# Side-chain replacements in a minibinder against a SET domain-containing protein

The target is a SET domain-containing protein, and the sequence used here may represent a single domain of it. Its binding site combines a strand surface bearing aromatic and aliphatic side chains, an adjoining helical region rich in charged residues, and several loops.

Target sequence: MNSDVVIQKSGIEGKGLFANRKFKKGELVIKWNLNIILTKEEVKKISENERRYVYPLKDKFLLQQPPARYVNHSCDPNTKVVDDSSDVALRDIEKGEEITSDYSDSFVPGESMGCKCGSKNCKSIIGQDN

Starting sequence of the 72-residue minibinder: SLEEKALAMLDVGDLTPEEKERMARYIRAMFRVRRGDPSARLSPEEQEEFRRLLRKAGPQSRFMYPIFRRNQ

In the starting complex, A8, M9 and V12 of binder helix 1 gather around target F61, while binder K5 and D11 form salt bridges with target D84 and K40, respectively. Binder S61, R62 and F63, where a loop enters helix 4, lie along target R52 to Y55. The rest of helix 4 continues toward the target loops.

All structures and binding effects described here are computational predictions, with no experimental measurement behind them. Each design is made from the best one so far, called the incumbent, and is compared with it. A script chooses the replacements, which are always in the binder.

## Helix 1 and the region around the start of helix 4

Following S61D, the complex is predicted to show impaired binding. Binder S61, in the loop before helix 4, forms hydrogen bonds with the backbone of target R52 and V54, whereas the aspartate design cannot be placed reliably on the target. A plausible reason is that a carboxylate is costly to desolvate and, unlike a hydroxyl, cannot donate a hydrogen bond to a backbone carbonyl. The starting design remains the incumbent.

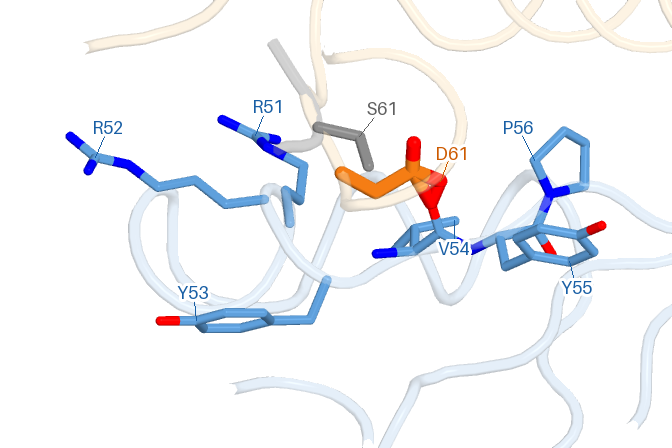
S61D is shown beside target R52, Y53 and V54, with the old side chain in gray, the new one in orange and target residues in blue. Throughout, dashed lines are the polar contacts of just the one model drawn; the description keeps to bonds found in a majority of the models.

Per the model, P66A with N71L probably does not alter affinity. In helix 4, binder P66 rests against target H73 and S104, whereas A66 meets target Y103; position 71 has no lasting contact in either form. The binder shifts, so that its R62 packs and hydrogen-bonds with target Y103 and its R70 forms a salt bridge with target D102, while its M64 leaves target P56. These gains and losses may offset one another, and the pair is not retained.

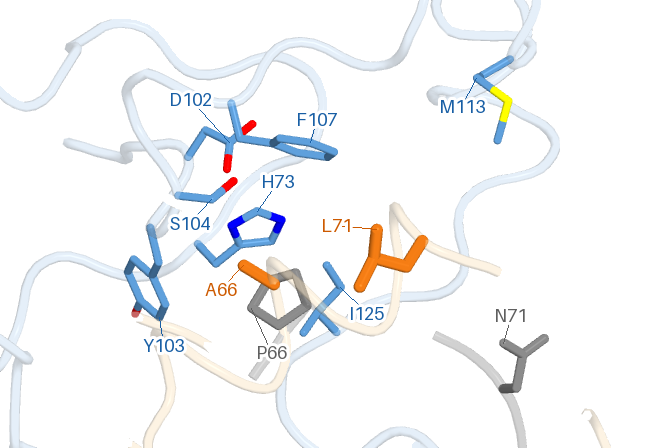
P66A and N71L are shown with target residues including H73, D102, Y103 and S104.

Under V12A, the interface is expected to become weaker. Binder V12, on helix 1, nestles among target K40, V43 and F61, and with alanine no dependable binding geometry emerges. The branched valine probably fills a nonpolar recess that a lone methyl group cannot, and it stays in place.

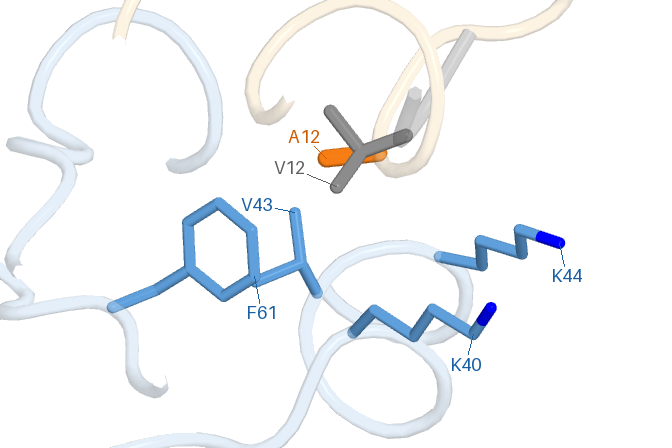
V12A is shown among target K40, V43, K44 and F61.

The combination of D14E and F63L is likely a setback for predicted binding. Binder D14, in the loop after helix 1, only grazes target R51, while binder F63 lies against target Y53, V54, Y55, Q64 and Y103. The new design has no well-defined placement and is discarded. Loss of the aromatic ring is the more obvious suspect, although this design alone cannot separate the two replacements.

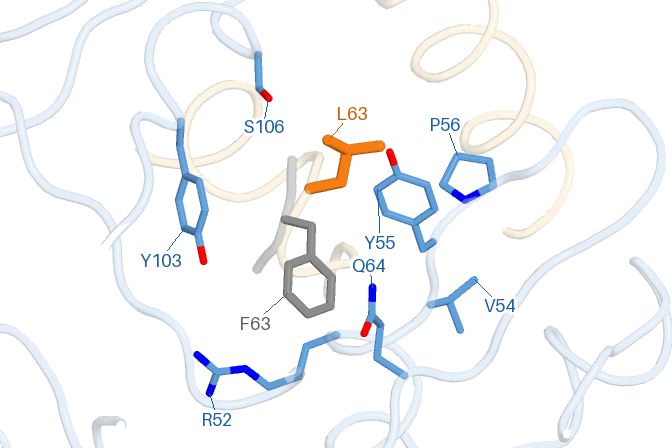
F63L is shown with target residues including V54, Y55, Q64 and Y103.

With S61T, the modelled complex shows essentially unchanged binding. Threonine gives up the serine's hydrogen bonds to the backbone of target R52 and V54 and finds no stable partner. As the binder moves, its P59 gains contact with target R51 and R52 and its Q60 with target R51, while its R62 loses packing on target Y53 and hydrogen bonds to the backbone of target R52 and R69. The serine's hydrogen bonds thus appear dispensable, which suggests that aspartate suffers from its charge more than from their loss. The incumbent keeps S61.

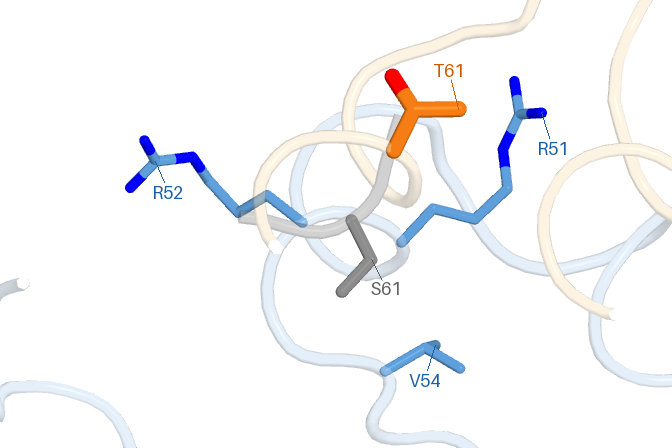
S61T is shown next to target R51, R52 and V54.

According to the model, A8G with D14L probably lowers affinity. In the incumbent, binder A8 touches target F61 and binder D14 brushes target R51; after the replacements, the binder's position is uncertain. Glycine removes a packing methyl group and tends to destabilize helices, while leucine puts a nonpolar group near an arginine. Either could be responsible, and neither is kept.

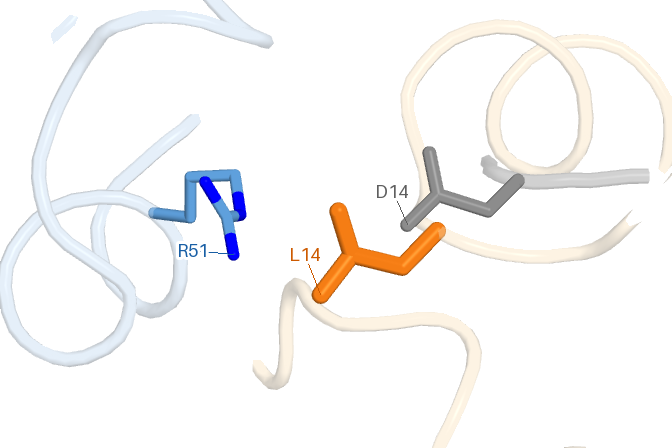
D14L is shown with target R51.

## Helix 3 and the flanks of helix 4

Under Q47R, the interface is predicted to become neither stronger nor weaker. Binder Q47, on helix 3, makes only glancing contact with target G110, and the arginine makes none that persists. This peripheral position seems to contribute little with either side chain, and the incumbent stands.

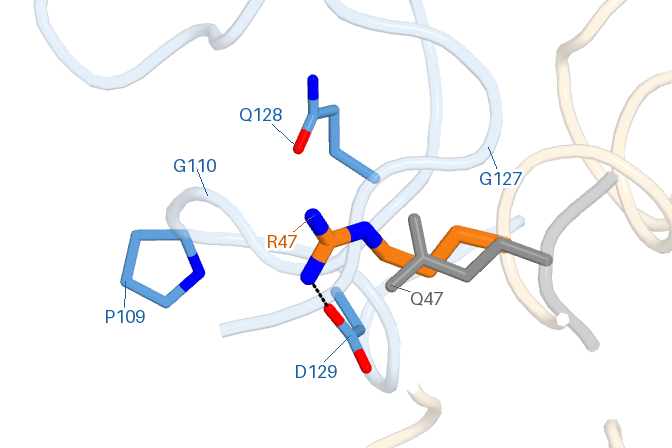
Q47R is shown near target P109, G110 and G127 to D129.

N71A is likely a wash for computed binding. Neither asparagine nor alanine at this position, near the end of binder helix 4, engages the target steadily. Shortening the side chain therefore removes no evident interaction, and the replacement is not adopted.

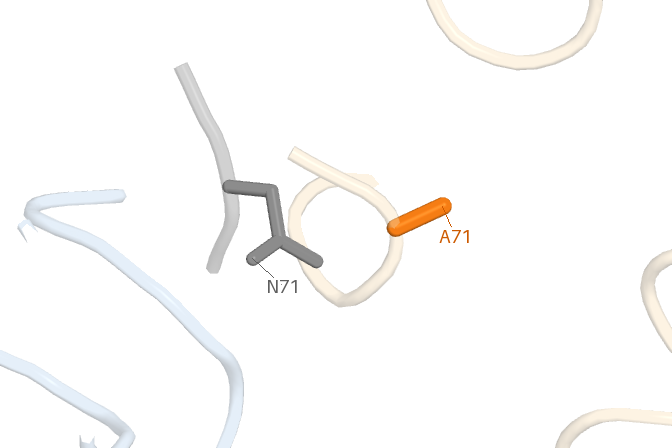
N71A is shown with the old binder superposed on the new pose and no target residue near enough to draw.

Following P59H and R70L, the complex is predicted to bind less well. Binder P59, in the loop before helix 4, leans on target E48, and binder R70 lies against target I126. No trustworthy arrangement is found for the new design. Histidine may loosen a loop that proline restrains, and leucine lacks the reach and charge of arginine, but their effects cannot be told apart. Both are dropped.

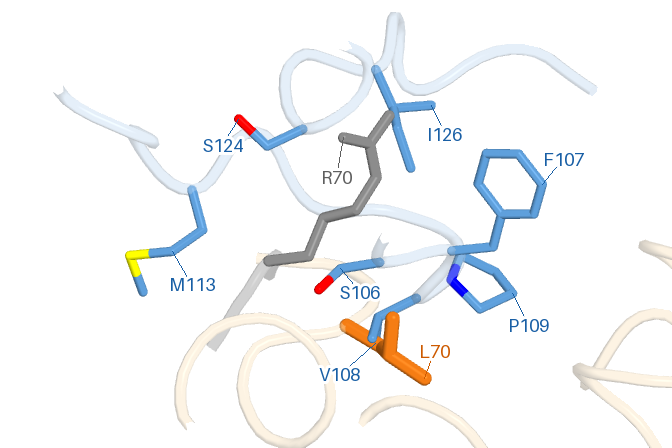
R70L is shown with the variant laid onto the earlier design's pose, near target F107, M113 and I126.

Per the model, R55E with N71L probably boosts affinity. Binder position 55, on helix 3, has no persistent target contact before or after, and L71 just reaches target M113, where N71 had no steady partner. The binder settles differently, its R70 gaining a hydrogen bond to target S104 as its P66 loses contact with that residue. These modest changes do not clearly explain the gain. Because N71L has previously appeared only alongside P66A, neither replacement can be credited alone. This design becomes the incumbent.

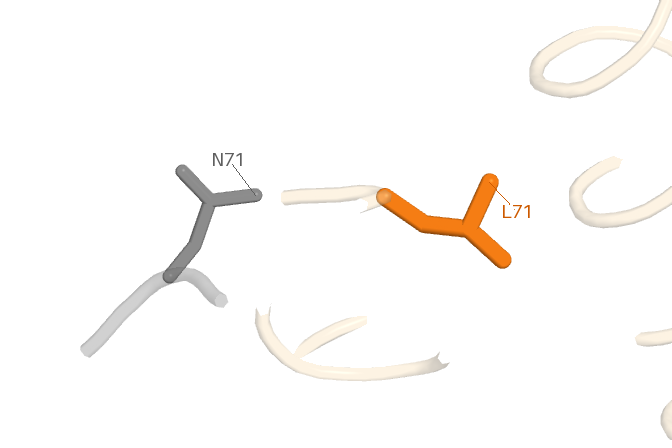
N71L is shown with the old binder overlaid on the new pose and no target residue within drawing range.

## The first turn of helix 4

Under R62W and R70H, the interface is expected to weaken. Binder R62 makes a backbone-to-backbone hydrogen bond with target R52, despite their like charges, and packs against target Y53. It also hydrogen-bonds to target N72 and the backbone of target R69 and V71. Binder R70 hydrogen-bonds to target S104 and lies against both it and M113. The new design lacks a reliable docking geometry and is rejected. A bulky indole may fit poorly in the polar surroundings of position 62, or histidine may be too short to preserve the contacts at position 70.

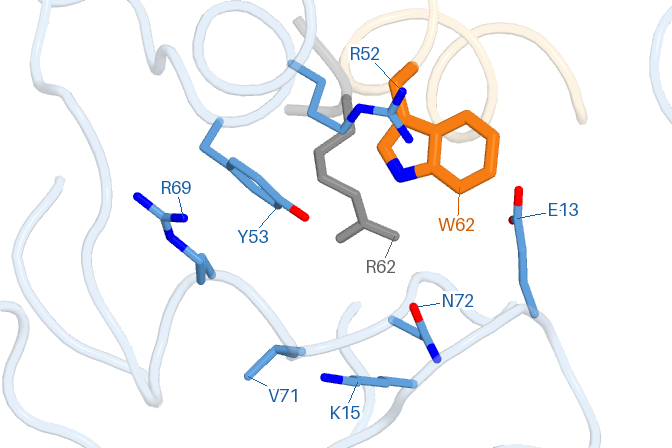
R62W is shown with target residues including R52, Y53, R69, V71 and N72.

F63L on its own is likely a setback for predicted affinity. The phenylalanine is still surrounded by target Y53, V54, Y55, Q64 and Y103 in the incumbent, and the leucine design again finds no convincing placement. This isolates a replacement earlier paired with D14E. Hydrophobicity alone appears insufficient here, perhaps because the tyrosine-lined site needs the breadth of a flat ring. F63 is retained.

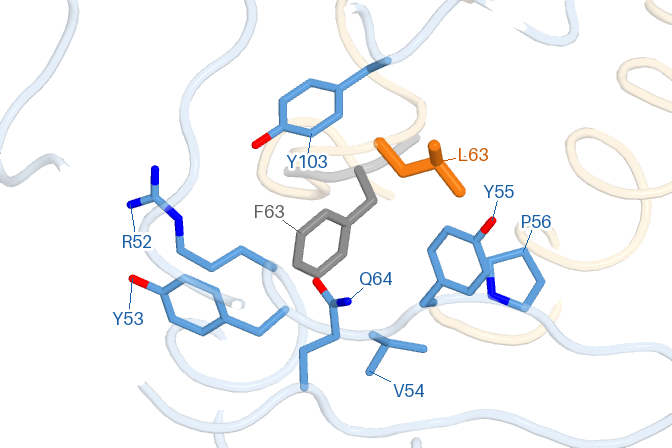
F63L is shown amid target Y53, V54, Y55, Q64 and Y103.

Following L2S and F63G, the computed complex shows impaired binding. Binder L2, at the start of helix 1, contacts target S104 and S106, and binder F63 occupies its tyrosine-lined site; the new contacts cannot be assigned with confidence. Glycine removes the ring entirely and may destabilize helix 4. That reading agrees with the leucine result, although L2S may also contribute. The incumbent is unchanged.

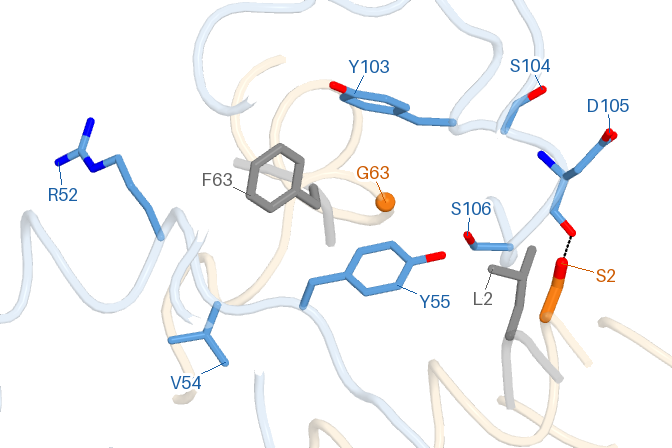
F63G and L2S are shown with target residues including Y55, Y103, S104 and S106.

By the model's estimate, Y65E probably boosts affinity by a large margin. Binder Y65 has no stable target contact, and E65 lies near target E13, a like-charge pairing that would ordinarily be unfavorable. Elsewhere, binder R62 gains a salt bridge with target E13, and binder K5 gains a hydrogen bond to the backbone of target P56. The benefit may therefore be indirect, since the glutamate's own contacts do not account for it. Y65E joins R55E and N71L in the incumbent.

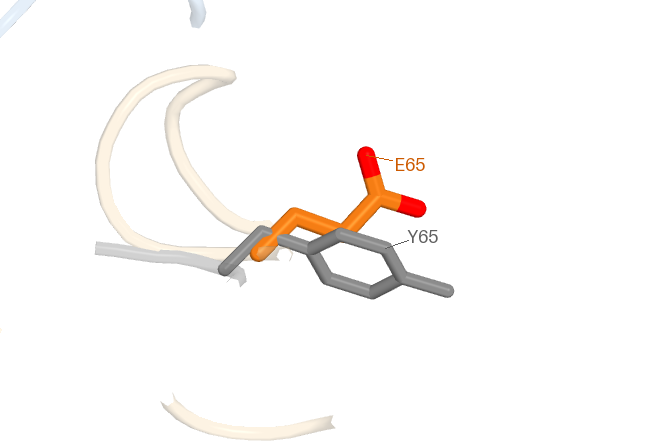
Y65E is shown with no target residue close enough to be drawn.

## Helix 4 along target H73 and Y103

Under G13M and P66A, the interface is predicted to become stronger. Binder position 13, in the loop after helix 1, makes no sustained contact as either residue, while position 66 trades target H73 for Y103. The binder shifts, and its F63 gains target P56 but loses Y53. Binder K5 and S61 also lose their hydrogen bonds to the backbone of target P56 and V54, respectively. Alanine may suit the helix better than proline, but P66A brought no gain in its earlier pairing, so the improvement cannot be assigned to it alone. Both replacements are carried forward.

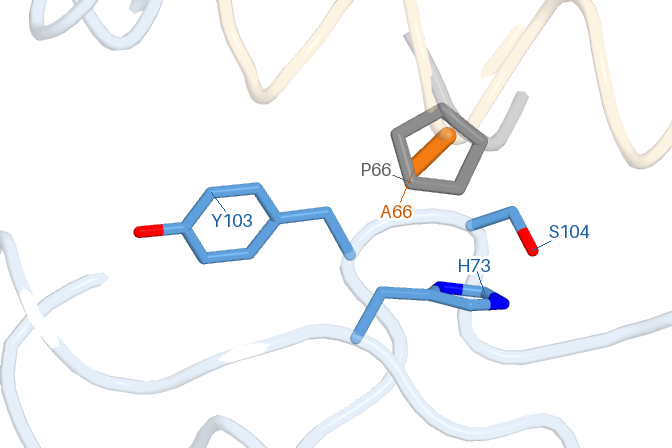
P66A is shown beside target H73, Y103 and S104.

F31V with R69L is likely a severe setback for modelled binding. Binder position 31, on helix 2, has no steady target contact in either design. Binder R69 rests on target H73, whereas L69 only skims target H73 and M113, and binder A66 picks up contact with H73. Looser packing at position 69 could matter, as could a change within the binder's fold from the smaller valine, but the contacts do not readily explain so large a loss. The pair is discarded.

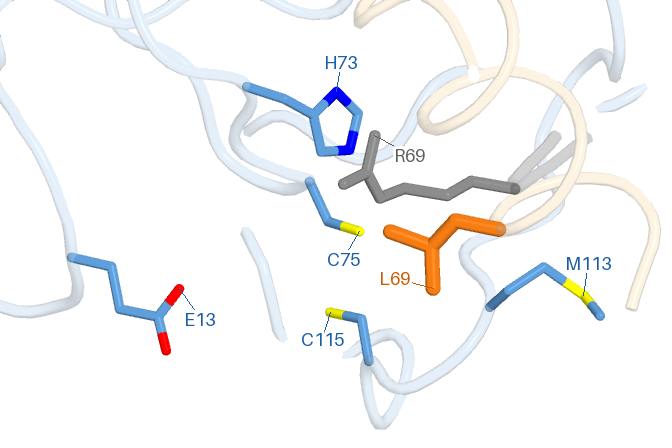
R69L is shown with target residues including E13, H73 and M113.

Following E3N and R62D, predicted binding is about unchanged. Binder position 3, on helix 1, has no lasting partner before or after. Binder D62 gives up the arginine's packing on target Y53 and Y103 and its hydrogen bonds to target N72 and the V71 backbone. In a shifted pose, it keeps the backbone hydrogen bond and packing with target R52 and adds a salt bridge to that residue. The new charge pair may compensate for the lost contacts. Neither replacement is adopted.

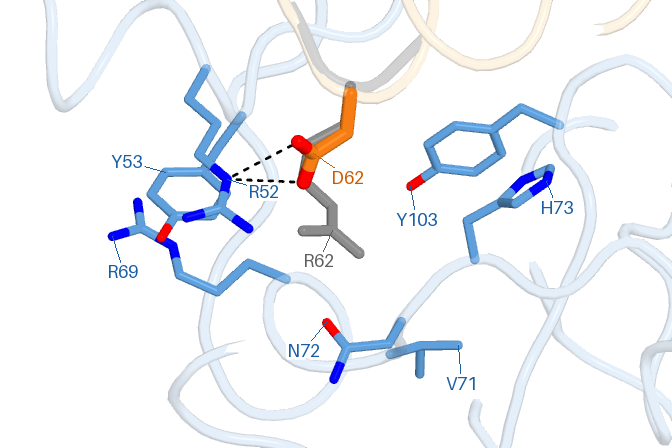
R62D is shown with target residues including R52, Y53, V71, N72 and Y103.

## The interface as a whole

The best design overall carries G13M, R55E, Y65E, P66A and N71L. It is predicted to bind far better than the starting design, and its interface is modelled with confidence.

Final sequence: SLEEKALAMLDVMDLTPEEKERMARYIRAMFRVRRGDPSARLSPEEQEEFRRLLEKAGPQSRFMEAIFRRLQ

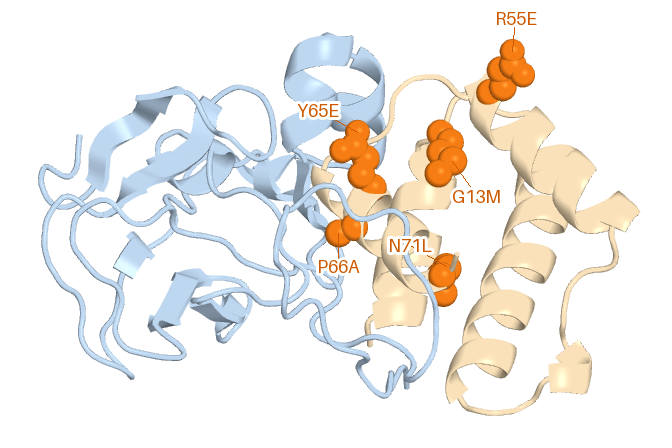
The final complex is shown with the target in pale blue, the binder in pale orange and the side chains that differ from the start as orange spheres.

The predictions favor a binder with nonpolar anchors on both helix 1 and helix 4. Valine is preferred to alanine at binder position 12, against target K40, V43 and F61, and phenylalanine to leucine at position 63, against target Y55, P56 and Y103. Packing by binder A8 and M9 and salt bridges from binder K5 and D11 persist around these anchors, although none is tested alone.

The polar contacts appear more adaptable. Binder position 61 accepts serine or threonine, and position 62 accepts either arginine reaching toward target N72 or, alongside E3N, aspartate paired with target R52. Glutamate is strongly favored over tyrosine at binder position 65, while E55 with L71 and M13 with A66 are favored as pairs, so positions with little direct contact also deserve attention.

The predictions argue against shrinking either anchor or placing aspartate at binder position 61. More tentatively, because the evidence comes from paired replacements, they favor avoiding tryptophan at position 62 and preserving binder A8, F31, P59, R69 and R70.